Two helical stretches of a metallopeptidase from the TACK group, one near each end of its chain, form the surface that this nanobody covers, a mixture of hydrophobic, polar and charged side chains. Every structure and every effect on binding described here is predicted by computation, not measured.

The target sequence, which may be one domain of the protein: MEDRFKALVVWLILNGKTEKALELLARHYGVDKPKLRVGLPKGKRRKAFGCYTAKDKVISVLNGETLKQPFVILHEFYHHLRTNVDMKHKGTEKYADKFAEDYIQAYKRIGKINNQEKVSFERN

The starting nanobody: EVQLVESGGGLVQPGGSLRLSCAASGFTLIPYALGWFRQAPGQEREFVALIDVDTGVTDYEDSAKGRFTISRDNAKNTVYLQMNSLKPEDTGVYFCAASELFTTKASDYKYWGQGTQVTVSS

Predicted starting complex, target first:
Amino acid sequence: MEDRFKALVVWLILNGKTEKALELLARHYGVDKPKLRVGLPKGKRRKAFGCYTAKDKVISVLNGETLKQPFVILHEFYHHLRTNVDMKHKGTEKYADKFAEDYIQAYKRIGKINNQEKVSFERN
Amino acid sequence: EVQLVESGGGLVQPGGSLRLSCAASGFTLIPYALGWFRQAPGQEREFVALIDVDTGVTDYEDSAKGRFTISRDNAKNTVYLQMNSLKPEDTGVYFCAASELFTTKASDYKYWGQGTQVTVSS
């Protein structure tokens, strides 16, 4: 199911397995896996948590804590997806936010459903 | 009816190997994460390994890394835990469990098997 895939991606990022999350995302959307780098380009370090460099297909994040932030990673992955369609589209920041939030909400929905459907356990 | 049935437990010497199986009936494993948990007497169930059955993504607790391998056979609706280089601290009842969430927390698992005993003793 689509929600379970989104939830897995979020879980992987939260748990420091962001390279694996990017592998799954790339395969799912049929695109090259972007490179992942800690450290922002010069001039961006104090103003952003992440950026995407289309020329080299690199997602850069501020620091190691940011590697575990699903919103940041998924926002920048959206820019990677849109690189082959429209790199000039200024409205893409709003859509990048929505893409990331859709994934995070799927994670929350799956957690809620799983708790409501728990079954009894018995050991003999 | 949903069931998970573990098998493959037993008594082995330190350094030995065991292969556990978890067969599902009444549902397909594909939309689930399948986890293995171990429980010693008087202890809580502790995470050992898990696999997302659809994607094959895995995670392991630290002491299992390099020694245990979780795998799947979707045609048989079965997940396996290959345990190599077994140590006395691996002793316990091993449960398989299924969750819609990829998670290491036992409380997030909704379907549980009855468990299979693994004893590693010199």

Numbering runs sequentially along each chain, without an antibody scheme. Each mutant is made from and compared with the best design so far, called the reference.

What happens with F102→V in the nanobody's CDR3? The phenylalanine rests against target L8 and W11 and makes a backbone hydrogen bond to W11. The mutant is disfavored by the calculation. No reliable pose emerges, but valine is plausibly too short to cover the same hydrophobic patch.

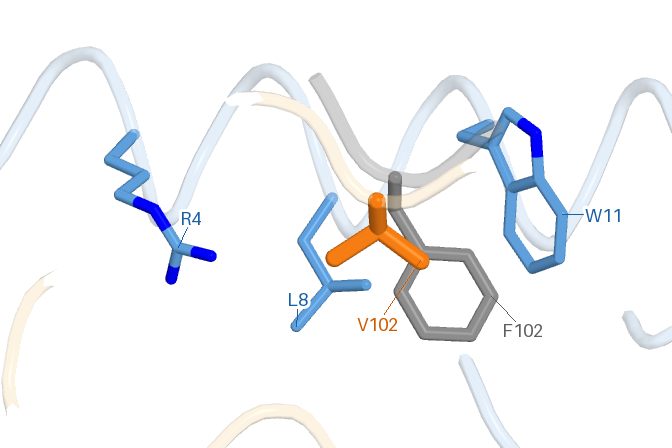
F102→V beside target R4, L8 and W11, with the old side chain gray, the new one orange and target residues blue. Only one of the repeated predictions is pictured each time, with dashes for its possible hydrogen bonds; the text follows the consensus of the predictions, so the two can differ.

How does the charge reversal E100→R fare? This CDR3 glutamate lies near target E117, another negative charge. The mutant outperforms by a wide margin in silico and becomes the reference. Arginine forms a salt bridge with target E117, lies against it and N114, and makes backbone hydrogen bonds to R4 and N114. Turning repulsion into attraction probably outweighs two losses, binder S107's backbone bond to target K118 and binder K110's salt bridge to E117.

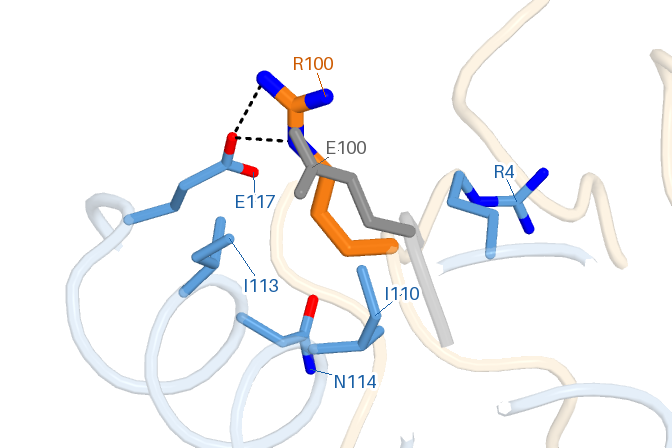
E100→R with target R4, N114 and E117.

What does a larger ring do, in F102→W? Again the residue replaced is the phenylalanine on target L8 and W11. This mutation is predicted to be strongly deleterious, and the complex cannot be modelled with confidence. With valine also disfavored, the site seems to require a particular size and shape.

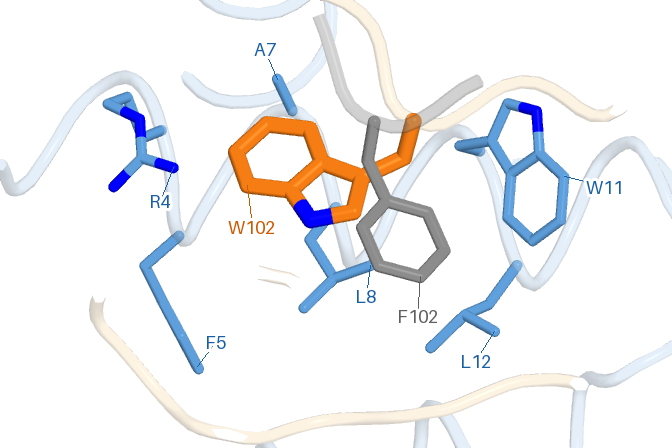
F102→W with target L8, W11 and L12.

What about Y32→R, in CDR1? In the reference, the tyrosine hydrogen-bonds to target E117. Arginine is expected to hurt considerably. There is no trustworthy pose to explain why, although a nearby acid apparently does not guarantee a place for a positive charge.

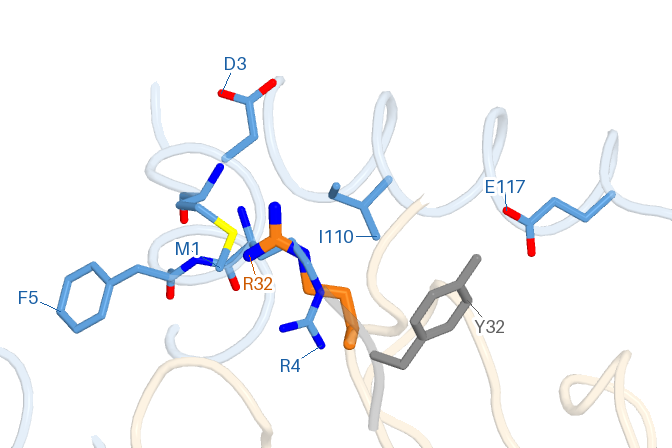
Y32→R laid onto the reference pose, with target R4 and E117 among the residues drawn.

How does Y32→W compare, with another aromatic replacing the tyrosine bonded to target E117? It underperforms in silico. Tryptophan only grazes target R4 and E117, and a new contact between binder Y111 and target F121 seems insufficient to repay the lost hydrogen bond.

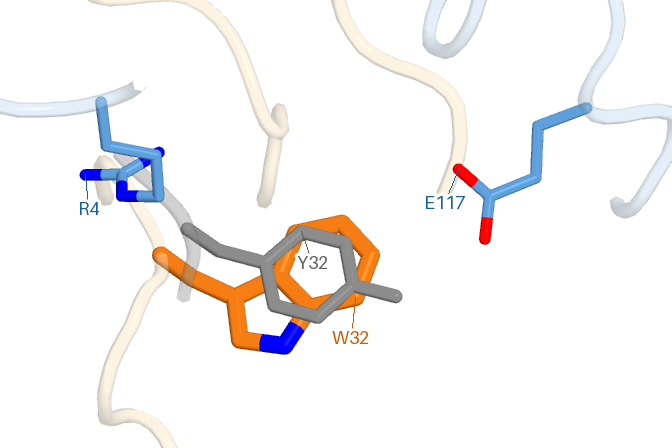
Y32→W with target R4 and E117.

What follows from S99→N? This small CDR3 serine hydrogen-bonds to target N114. The calculation heavily disfavors the mutant and cannot place it reliably. Asparagine can also form hydrogen bonds, so its extra bulk may be the difficulty.

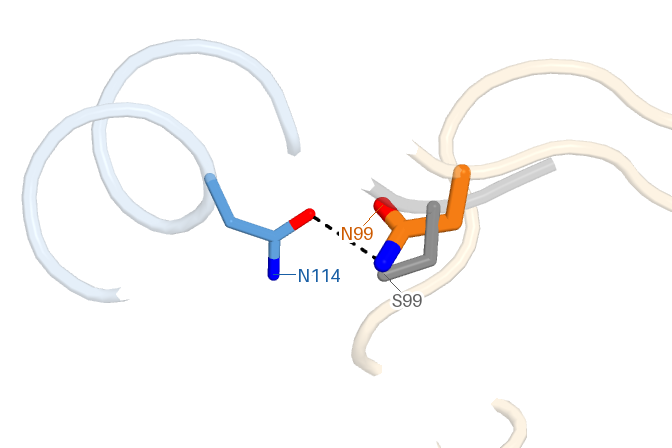
S99→N with target N114.

What is the effect of removing a hydroxyl, with Y111→F? The binder's CDR3 tyrosine leans on target E117. The change is predicted to be neutral, and the reference keeps tyrosine. Phenylalanine makes the same contact, suggesting that the ring does most of the work here.

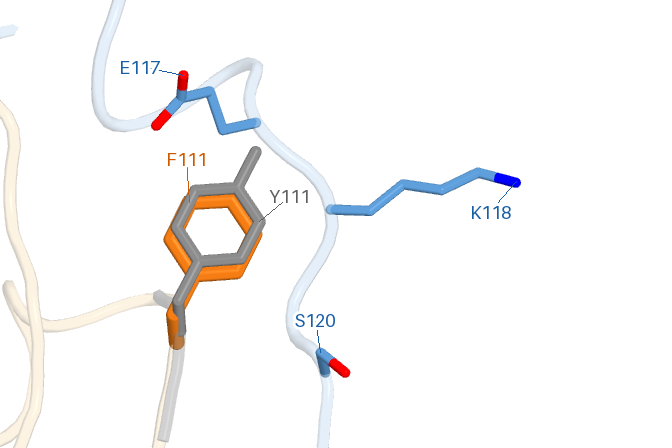
Y111→F with target E117, K118 and S120.

And S99→H, which puts a ring in place of the serine bonded to target N114? This mutant underperforms badly in silico. Histidine still hydrogen-bonds to N114 and presses against it, but the nanobody shifts. Binder A98 and Y111 reach target F121, while binder R100 loses its hold on N114 and binder D59 no longer rests against target K17. As with asparagine, the likely problem is a lack of room.

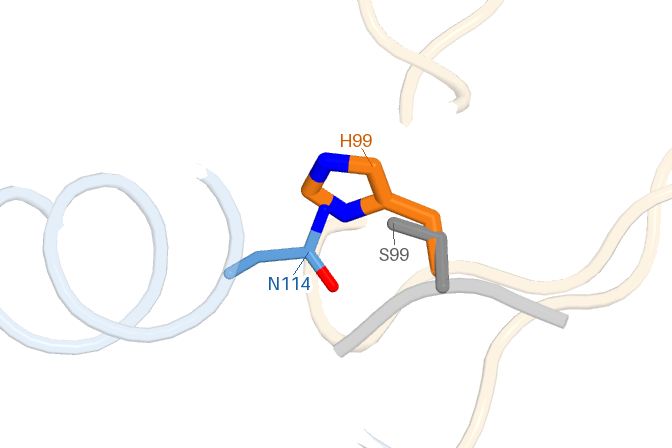
S99→H with target N114.

What comes of D108→S? This CDR3 aspartate is linked to target N114 by a backbone hydrogen bond. The mutation is expected neither to help nor to hurt, and is not carried forward. Serine retains the bond, which presumably depends little on the side chain.

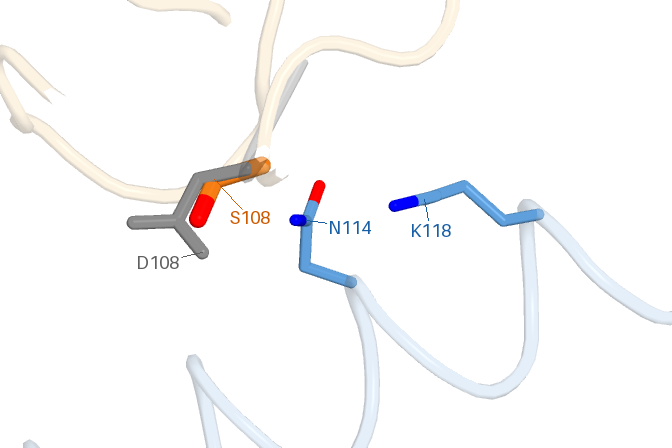
D108→S with target N114 and K118.

How does D59→N, in CDR2, turn out? The aspartate lies against target K17 and forms a salt bridge with it. Its amide counterpart is strongly disfavored by the calculation. Asparagine merely brushes target W11 and K17, and since the two side chains are nearly the same size, the missing charge is the probable cause.

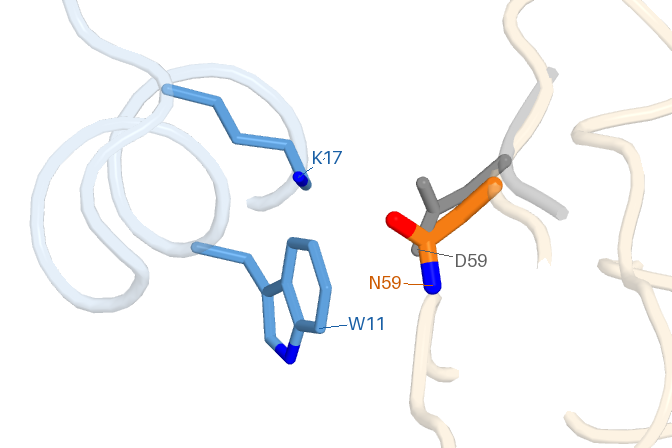
D59→N with target W11 and K17.

What if Y32→E places an acid where tyrosine hydrogen-bonds to target E117? The predicted effect is severely deleterious. The pose is too uncertain to read, though repulsion between the two glutamates is a reasonable guess.

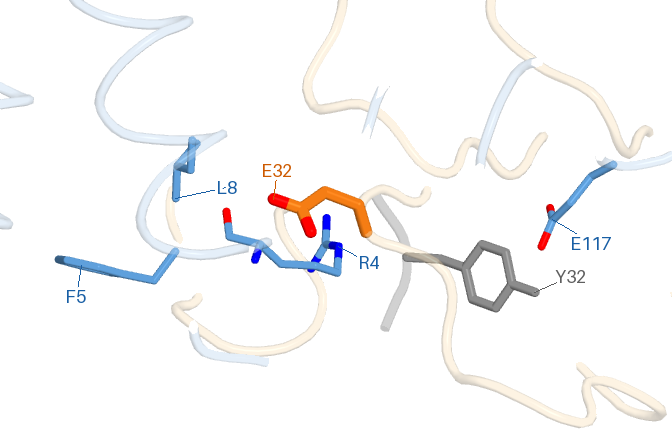
Y32→E laid onto the reference pose, with target R4, F5, L8 and E117.

And if Y32→V exchanges that same partner of target E117 for a small hydrophobic residue? In silico, the mutant greatly underperforms. Valine touches target R4 but offers no bond to E117. Taken with arginine, tryptophan and glutamate, this suggests that the position needs tyrosine's combination of reach, shape and hydroxyl.

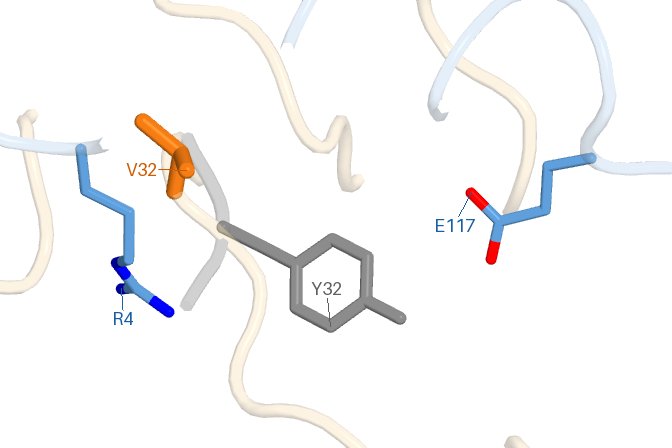
Y32→V with target R4 and E117.

What does P31→D do next door in CDR1? The proline makes a backbone hydrogen bond to target R4. Aspartate is favored by the calculation and joins R100 in the new reference. It makes the same backbone bond, so the contacts do not explain the gain. A negative charge near the target's arginine may contribute, as may a less constrained loop.

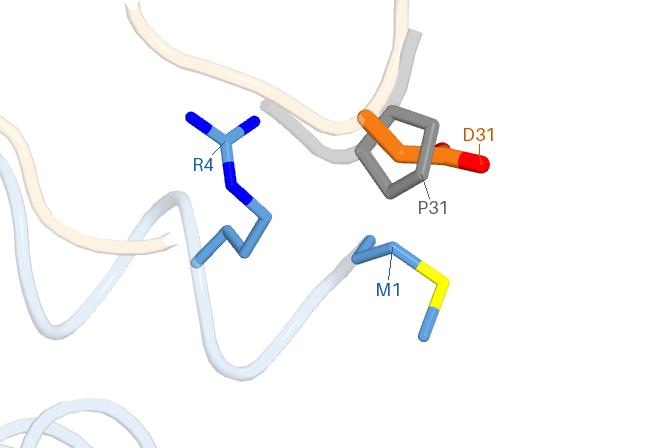
P31→D with target M1 and R4.

How does R100→E, a return to the starting residue, behave in this background? The arginine has its salt bridge to target E117, close contact with N114 and E117, and backbone bonds to R4 and N114. The reversal is expected to hurt, so arginine stays. Glutamate keeps only the bond to R4, although binder K110 regains its salt bridge to E117. Both directions of the swap point to a preference for arginine's charge and reach.

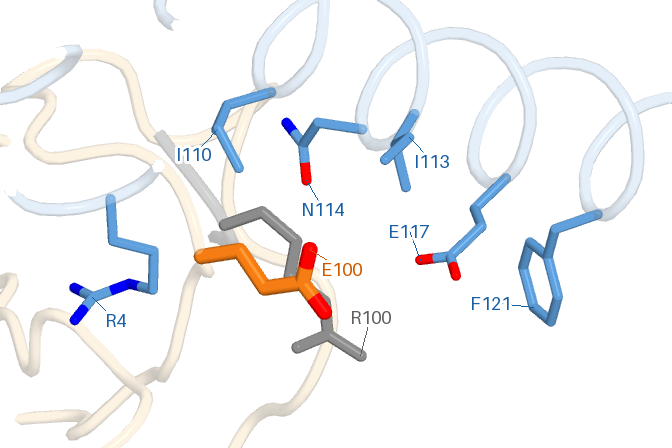
R100→E with target R4, N114 and E117.

Where does D52→L lead? In the reference, this CDR2 aspartate forms a salt bridge with target R4 and touches L8. Leucine is predicted to be highly deleterious. It still meets L8, but the salt bridge is gone and the nanobody moves. Binder D31 and R100 lose their backbone bonds to R4, and binder T55 leaves L8. The aspartate may therefore hold the target's arginine where the other two loops can reach it.

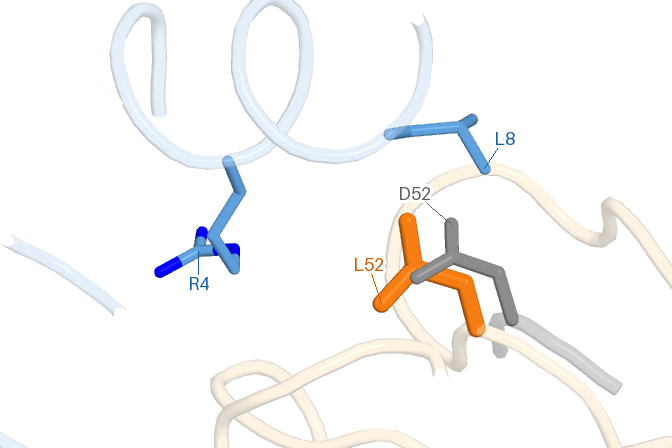
D52→L with target R4 and L8.

What about T55→F, at the CDR2 threonine that sits against target L8? The calculation has no real preference, and threonine remains. The ring spreads across target R4, F5 and L8, and binder I30 gains a backbone bond to R4 while binder R100 loses one. The gains and the loss may simply cancel.

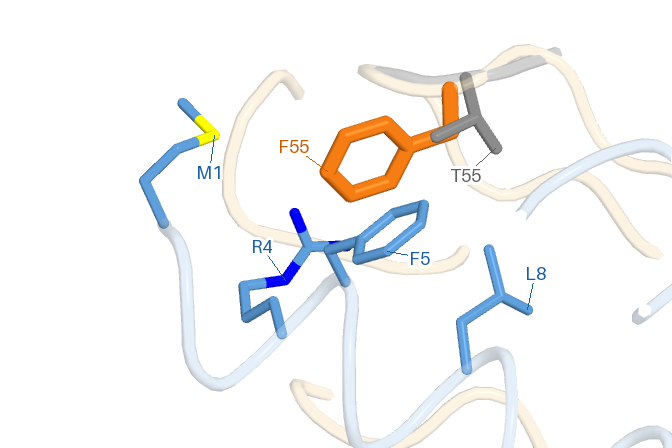
T55→F with target M1, R4, F5 and L8.

How does K110→I fare in CDR3? The binder's lysine lies along target E117 and hydrogen-bonds to its backbone. The mutation is predicted to be beneficial and enters the reference. Isoleucine nestles against target N114, E117, K118 and F121, and elsewhere binder D54 meets target M1. With binder R100 already pairing with E117, a branched hydrophobic group on this helix is probably worth more than another positive charge.

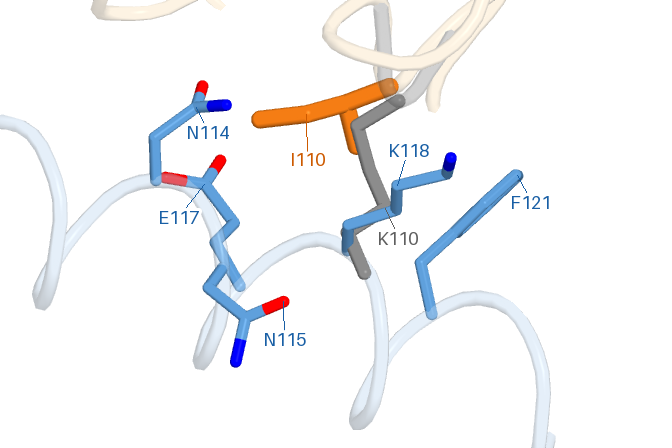
Binder K110→I with target N114, E117, K118 and F121.

The best design overall carries P31→D/E100→R/K110→I. It far outperforms the starting nanobody in silico, and its interface is modelled with confidence.

Its sequence: EVQLVESGGGLVQPGGSLRLSCAASGFTLIDYALGWFRQAPGQEREFVALIDVDTGVTDYEDSAKGRFTISRDNAKNTVYLQMNSLKPEDTGVYFCAASRLFTTKASDYIYWGQGTQVTVSS

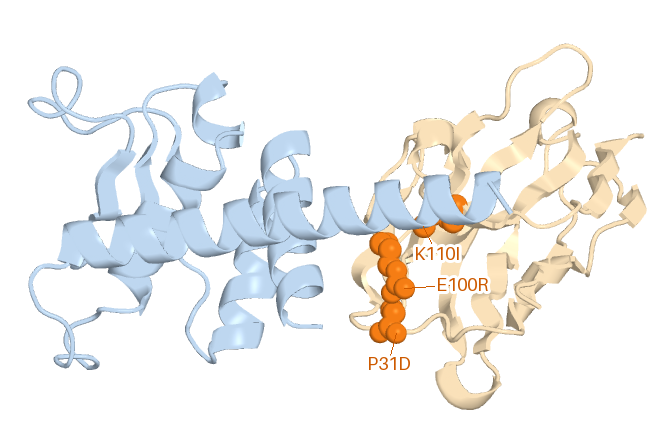
The whole final complex, with the target pale blue, the binder pale orange and the side chains that differ from the start as orange spheres.

What, then, does this target want from a binder? Around the target's N-terminal helix, the predictions favor a fitted hydrophobic contact flanked by acids. Binder F102 covers target L8 and W11, and neither valine nor tryptophan substitutes for it. Binder D52 and D59 pair with target R4 and K17 respectively, and aspartate is also preferred to proline at binder position 31, close to R4.

Along the target's C-terminal helix, the predictions favor arginine at binder position 100 and tyrosine at 32, both engaging target E117. They also favor a small serine at binder position 99 for the bond to target N114, and an isoleucine at 110 that reaches target K118 and F121. Binder positions 55, 108 and 111 each tolerate the one alternative tried, without a predicted gain.

The changes to avoid, by these calculations, are removing the acids at binder positions 52 and 59, putting an acid at 32 or 100 beside target E117, enlarging residue 99, and resizing the rings at 32 and 102. Extra contacts alone are a poor guide to predicted binding, especially when they come at the cost of bonds already in place.